Scientist: The target is the glycerol operon regulatory protein from Nesterenkonia: MQSVDRALEILEVIHAHGGQLSLSELATQTGLPAPTAHRLLRTMIAKGYIRQLANRSYCLGEKLILLGEAAAARA

The starting antibody Fv, numbered sequentially along each chain, is: VH: EVQLVESGGGLIQPGGSLRLSCVVSGFTISKYSMSWIRQAPGKGLEWVSVINNKGQIHYADSVKGRFTISRDSSQNTLYLQMNSLRAEDTAVYYCARVIYGFDAWGQGTLVTVSS VL: DIQMTQSPSPLSASVGDRVTITCQASQDIVNVVNWYQQKPGKAPKLLIHDADRLEAGVPSRFSGSGSGTDFTFTISSLQPEDIATYYCQQNFDYPSTFGGGTKVEIK

Folding the sequences together gives this model.
Amino acid sequence: MQSVDRALEILEVIHAHGGQLSLSELATQTGLPAPTAHRLLRTMIAKGYIRQLANRSYCLGEKLILLGEAAAARA
Amino acid sequence: EVQLVESGGGLIQPGGSLRLSCVVSGFTISKYSMSWIRQAPGKGLEWVSVINNKGQIHYADSVKGRFTISRDSSQNTLYLQMNSLRAEDTAVYYCARVIYGFDAWGQGTLVTVSS
Amino acid sequence: DIQMTQSPSPLSASVGDRVTITCQASQDIVNVVNWYQQKPGKAPKLLIHDADRLEAGVPSRFSGSGSGTDFTFTISSLQPEDIATYYCQQNFDYPSTFGGGTKVEIK
Repeated sequence: MQSVDRALEILEVIHAHGGQLSLSELATQTGLPAPTAHRLLRTMIAKGYIRQLANRSYCLGEKLILLGEAAAARA
Repeated sequence: EVQLVESGGGLIQPGGSLRLSCVVSGFTISKYSMSWIRQAPGKGLEWVSVINNKGQIHYADSVKGRFTISRDSSQNTLYLQMNSLRAEDTAVYYCARVIYGFDAWGQGTLVTVSS
Repeated sequence: DIQMTQSPSPLSASVGDRVTITCQASQDIVNVVNWYQQKPGKAPKLLIHDADRLEAGVPSRFSGSGSGTDFTFTISSLQPEDIATYYCQQNFDYPSTFGGGTKVEIK
């Protein structure tokens, strides 16, 4: 349960702060230790929910577009 | 303008207590992580404690159990309650805002612990 | 705890010299390293965050690089106002820790 809450918060924090944040910003904003945030980010990148930019910041990944389209189609 | 102003430092005997205050302006204290950092005379910087925007608290091992960080959002003030003070706690104490690192600092307040 | 080993300390250089300061972390800290300048009697000032990001208003002669365990801070052309002590800091894991500092003096 905690891991799901934390992963969802990472997505929401990125959205709320202009679409990209660094590891240090994500840790600060979520209150997670940076090692914990980093492990979650790597998993979310592997699953397509997060993408790392060339400047090392993190943004929302393409998987969210696909999920959003599926959700919108049922409205 | 972002400002942080520490107060409450002074001369105290070992075993004594002091409470440091840091009044901030230009931002809302509860929306950021806030930290205390100290510097012994002629020495380097040492992180002491943090309280984050979710109210989670961490301490350096050297002060754990003796120091308590807190904040008062209505007065926009950060505190450090220092109990059971030791000579090695002698330092200038800075409060700082935390975004990426310590992006805004106060001027510091000197605590001297000596017999 | 993560140790930050900073070198050199101290450092003497002439105006216009390229100055290089290094920090080595005792474990991988990704890029969560910050650099501070402290002048005598003053609070530290954040110059660079996350290894290579310049803070607003910081002159472009200051730069940083590195990832993992090895980090570098550079002043491309030393100016008289750059006389200060410089500190690296990891903010990757608690407790946050600083390097020992590098006092930069003009010859």

Colleague: All structures and binding outcomes here come from computation, not measurement.

Scientist: What does VL Asn31→Asp do in CDR-L1?

Colleague: Predicted binding is improved, and this variant becomes the parent. Asparagine already rests against target Arg56; aspartate keeps that contact and adds a salt bridge, the likely source of the gain. A backbone hydrogen bond to target Arg56 also shifts from VL Gly66 to VL Asp50, and VL Arg53 now lies near that target residue's like charge.

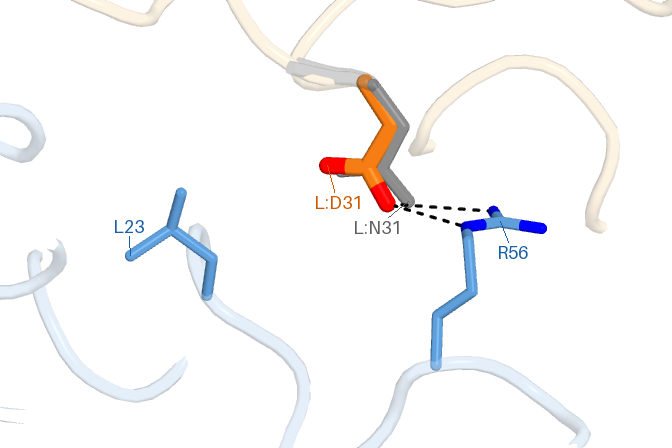
VL Asn31→Asp is shown with the old side chain in gray, the new one in orange, and target Leu23 and Arg56 in blue. In every panel, a dashed line is a polar contact in that particular model; some don't hold up in repeat predictions, and the text doesn't count them.

Scientist: What about VL Asp31→Gly at the same position?

Colleague: Predicted affinity is much lower. Without a side chain, the position loses the salt bridge and only grazes target Arg56. A new contact between VL Phe92 and target Leu23 does not compensate, so aspartate stays.

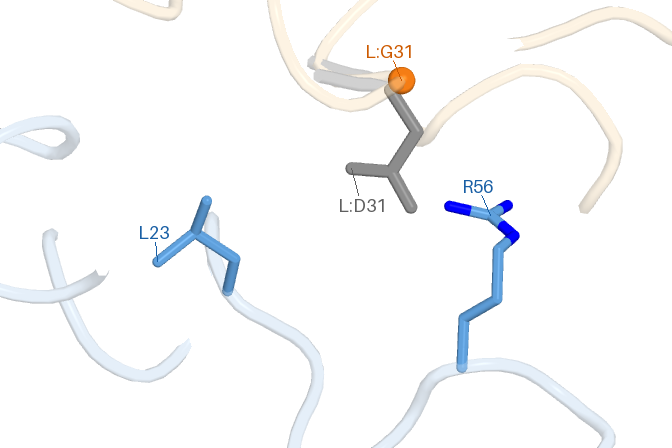
VL Asp31→Gly is shown beside target Leu23 and Arg56.

Scientist: And VL Asp31→Ile together with VL Phe92→Leu in CDR-L3?

Colleague: That variant is a far poorer predicted binder. In the parent, VL Asp31 pairs with target Arg56, while VL Phe92 lies against target Ala34 and Pro35 and shares a backbone hydrogen bond with that alanine. The variant cannot be placed reliably, so its contacts are unknown. Losing the charge, the aromatic ring or both could be responsible.

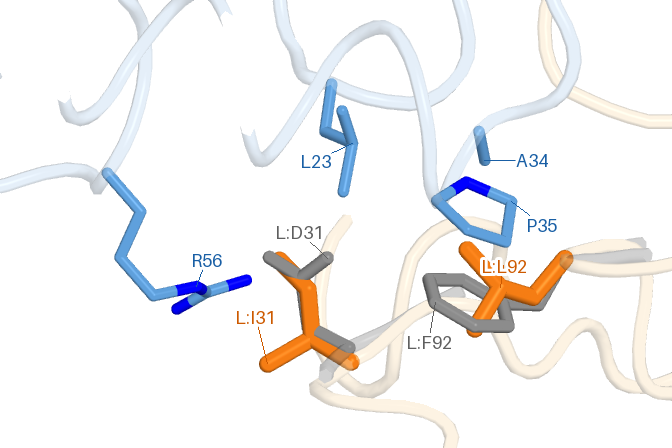
VL Asp31→Ile and VL Phe92→Leu are overlaid on the parent's pose, with target Leu23, Ala34, Pro35 and Arg56.

Scientist: How does VH Ile99→Arg fare in CDR-H3?

Colleague: It is computed to be favorable and is carried forward. Both residues make a backbone hydrogen bond to target Thr28, and arginine adds no new partner, so the contacts do not explain the gain.

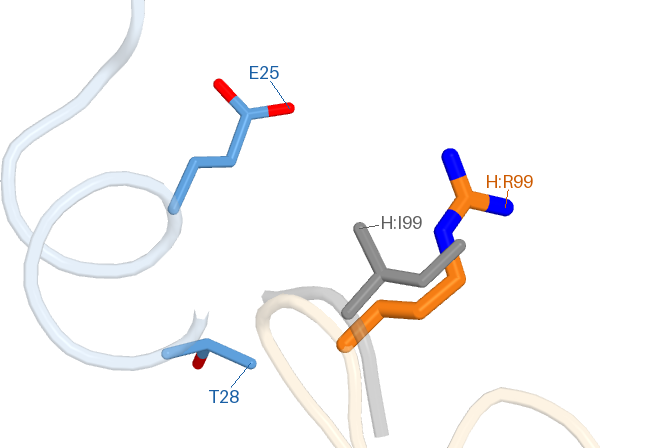
VH Ile99→Arg is shown with target Glu25 and Thr28.

Scientist: What happens with VL Asp52→Trp and VL Arg53→Phe in CDR-L2?

Colleague: Predicted binding is reduced, and neither is kept. Tryptophan lies against target Arg56 but gives up aspartate's salt bridge to it. Phenylalanine touches target Asn55 and Arg56, whereas arginine makes hydrogen bonds to target Ser57 and the Asn55 backbone. VL Asp50 also loses its backbone bond to target Arg56, though VH Tyr100 gains one to target Ser24. Aromatic bulk seems a poor substitute for polar pairing here.

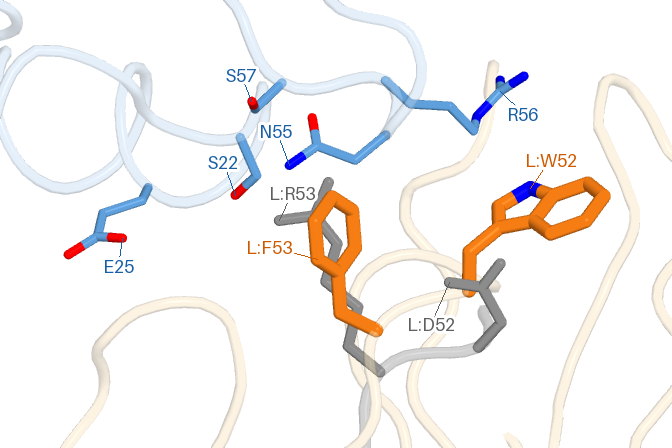
VL Asp52→Trp and VL Arg53→Phe appear with target Ser22, Glu25, Asn55, Arg56 and Ser57.

Scientist: What about VH Lys54→Asn in CDR-H2?

Colleague: Predicted affinity is lower, so lysine remains. It forms a salt bridge with target Glu9 and leans on target Thr30, while asparagine offers only a hydrogen bond to that threonine's backbone. The long, positive side chain probably matters because it reaches the glutamate.

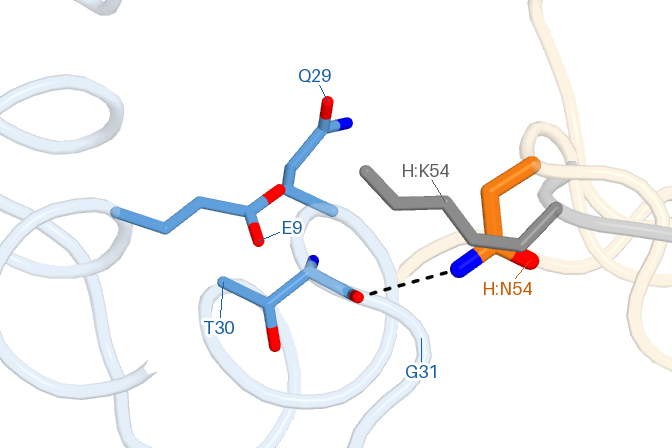
VH Lys54→Asn is shown with target Glu9, Gln29, Thr30 and Gly31.

Scientist: And VH Ser33→Asn in CDR-H1?

Colleague: Predicted binding is essentially unchanged. Both small polar side chains merely brush target Thr28, and the parent keeps serine.

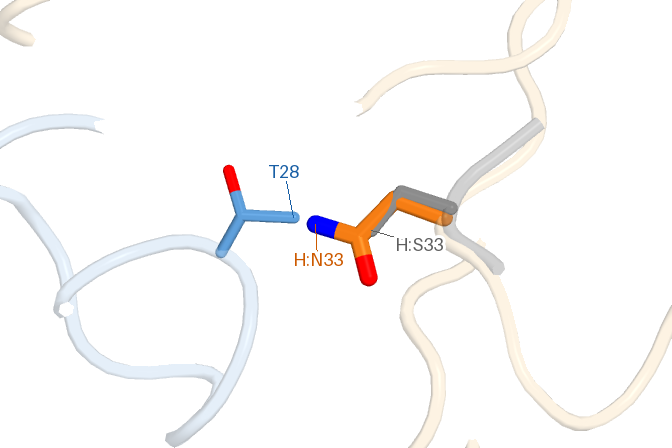
VH Ser33→Asn is shown next to target Thr28.

Scientist: What does VL Val32→Ser do in CDR-L1?

Colleague: It is computed to be unfavorable, so valine stays. Valine sits against target Leu23, which the smaller, polar serine hardly reaches. VL Phe92 picks up contact with that leucine, but apparently cannot replace the lost hydrophobic packing.

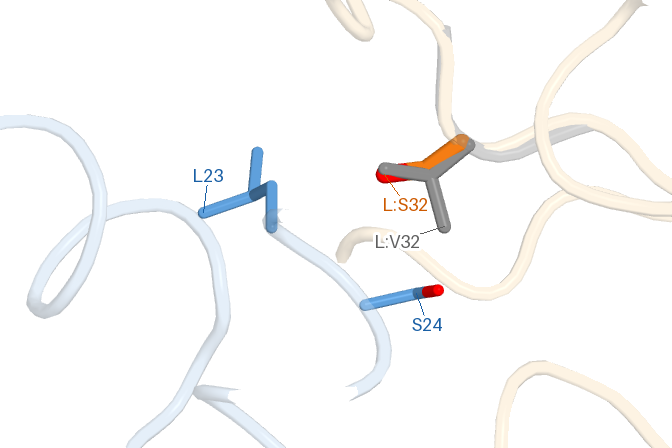
VL Val32→Ser appears with target Leu23 and Ser24.

Scientist: How does VL Phe92→Asp fare?

Colleague: Predicted binding is greatly reduced, and the mutation is dropped. The parent's ring covers target Ala34 and Pro35, while the variant has no dependable modelled arrangement. A short, charged side chain is plausibly ill suited to that nonpolar patch.

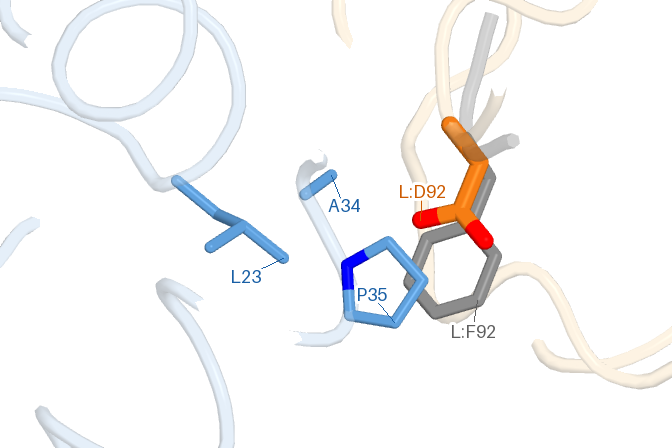
VL Phe92→Asp is shown with target Leu23, Ala34 and Pro35.

Scientist: What about VL Asp31→Ser?

Colleague: This is a much poorer predicted binder than the parent. Serine scarcely meets target Arg56, losing both the packing and the salt bridge. Taken with asparagine and glycine, this suggests that the position benefits from a negative charge and enough length to lie against the arginine.

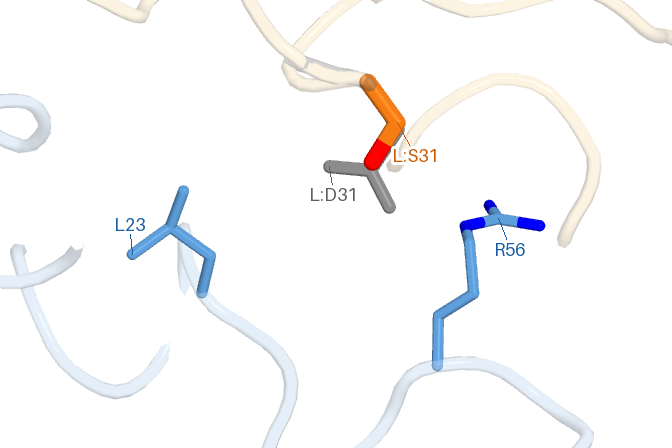
VL Asp31→Ser is shown beside target Leu23 and Arg56.

Scientist: And VH Ser33→Arg?

Colleague: Predicted affinity is lower, so the parent stands. Unlike serine, arginine packs against target Thr28 and hydrogen bonds to it, and VH Lys54 gains a bond to the backbone of target Thr30. These added contacts do not explain the decline; accommodating a large, charged side chain may have a cost.

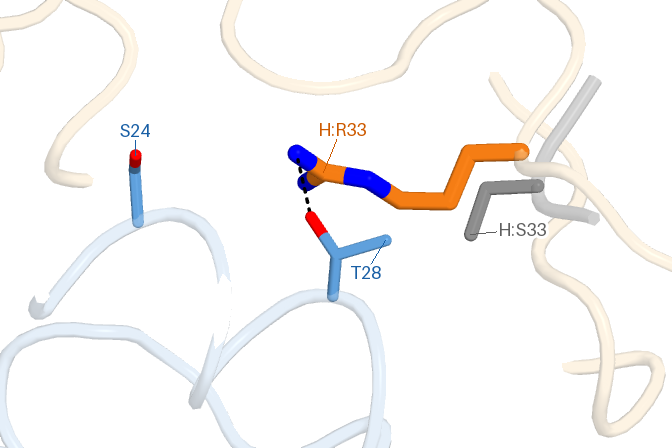
VH Ser33→Arg appears with target Ser24 and Thr28.

Scientist: What happens when VH Ser33→Gln comes with VH His58→Tyr in CDR-H2?

Colleague: The variant is a better predicted binder and becomes the parent. Where serine only skims target Thr28, glutamine rests against it and hydrogen bonds to its backbone. Tyrosine lightly touches target Pro33, whereas histidine has no stable contact. VH Asn52 gains a bond to the backbone of target Gly31, and VH Lys54 trades packing against target Thr30 for a bond to its backbone. This network may explain the gain, but neither mutation can be credited alone.

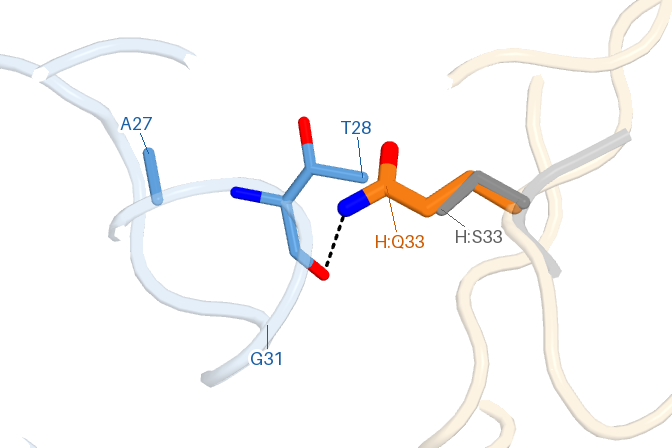
VH Ser33→Gln is shown with target Ala27, Thr28 and Gly31.

Scientist: What does VL Arg53→Ser do?

Colleague: Predicted binding is reduced, so arginine is retained. Serine makes no lasting contact, giving up the hydrogen bonds to target Ser57 and the Asn55 backbone. Those bonds seem to outweigh any repulsion between VL Arg53 and target Arg56.

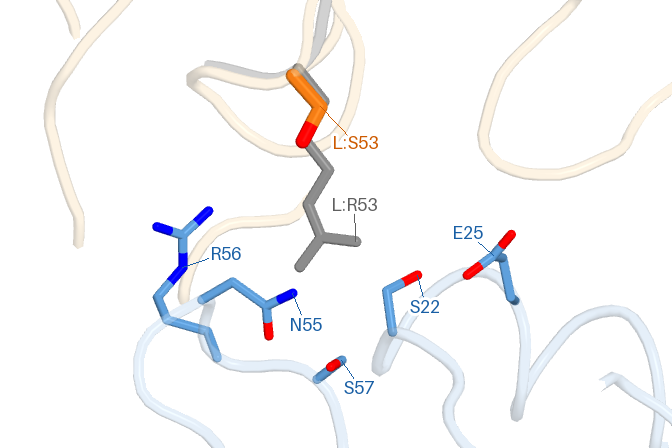
VL Arg53→Ser appears with target Ser22, Glu25, Asn55, Arg56 and Ser57.

Scientist: And VH Asn52→Ser in CDR-H2 with VL Asp50→Ser in CDR-L2?

Colleague: The pair is computed to be unfavorable and is not kept. VH Ser52 loses the hydrogen bond to the backbone of target Gly31, and VH Gln33 loses its bond to target Thr28. VL Ser50 preserves aspartate's bonds to target Ser22, Ser24 and Arg56. The lost contacts point toward the VH mutation, but the two effects are not separated.

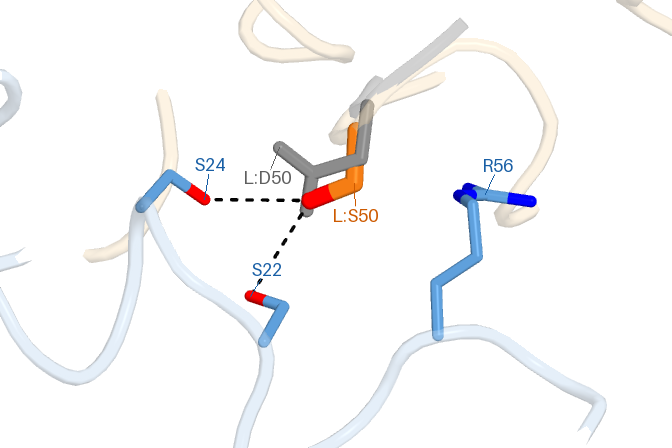
VL Asp50→Ser is shown with target Ser22, Ser24 and Arg56.

Scientist: How does VL Val33→Phe fare in CDR-L1?

Colleague: Predicted affinity is higher, and the mutation is carried forward. Neither residue has a steady contact with the target, but neighboring VL Val32 now also rests against target Ser24. The larger side chain may act indirectly by adjusting the loop.

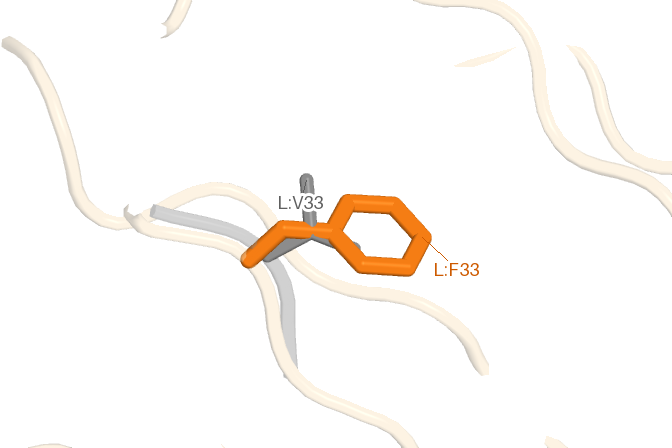
VL Val33→Phe is shown with no target residue close enough to draw.

Scientist: What about VL Phe92→Trp?

Colleague: Predicted affinity is about the same, so phenylalanine stays. Tryptophan keeps the contacts with target Ala34 and Pro35 and extends to target His38. Meanwhile, VL Val30 loses contact with that histidine and VL Asp93 with that proline, so the changes may cancel.

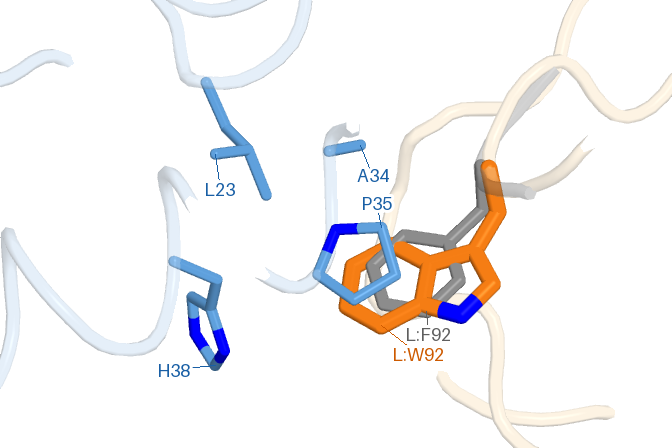
VL Phe92→Trp appears with target Leu23, Ala34, Pro35 and His38.

Scientist: Which design comes out best overall?

Colleague: The one combining VH Ser33→Gln, His58→Tyr and Ile99→Arg with VL Asn31→Asp and Val33→Phe. It is a far better predicted binder than the starting Fv, and its interface is modelled with confidence.

Its sequence is: VH: EVQLVESGGGLIQPGGSLRLSCVVSGFTISKYQMSWIRQAPGKGLEWVSVINNKGQIYYADSVKGRFTISRDSSQNTLYLQMNSLRAEDTAVYYCARVRYGFDAWGQGTLVTVSS VL: DIQMTQSPSPLSASVGDRVTITCQASQDIVDVFNWYQQKPGKAPKLLIHDADRLEAGVPSRFSGSGSGTDFTFTISSLQPEDIATYYCQQNFDYPSTFGGGTKVEIK

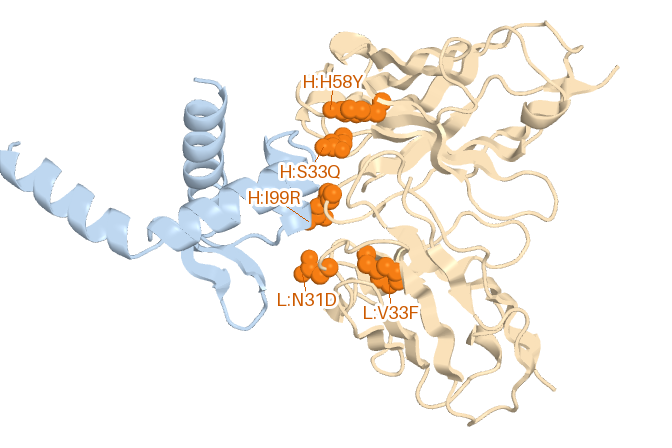
The whole final complex shows the target in pale blue, the binder in pale orange, and side chains that differ from the start as orange spheres.

Scientist: So what does this target want from a binder?

Colleague: The predictions favor complementary charges: aspartates at VL 31 and 52 around target Arg56, and VH Lys54 opposite target Glu9. They also favor hydrophobic cover, with VL Val32 against target Leu23 and an aromatic ring at VL 92 over target Ala34 and Pro35.

Hydrogen bonds complete the preferred interface. VH Gln33, Asn52, Asn53 and Lys54 follow the target backbone from Thr28 to Gly31, VL Asp50 meets target Ser22 and Ser24, and VL Arg53 reaches target Asn55 and Ser57. VH Arg99 and VL Phe33 are favored for less evident reasons, and VH Tyr58 is supported only alongside VH Gln33.

The predictions weigh most heavily against small neutral residues at VL 31 and aspartate at VL 92. They also disfavor an aromatic pair at VL 52 and 53, serine at VL 32 or 53, asparagine at VH 54, and arginine at VH 33, where extra contacts still come with lower predicted affinity.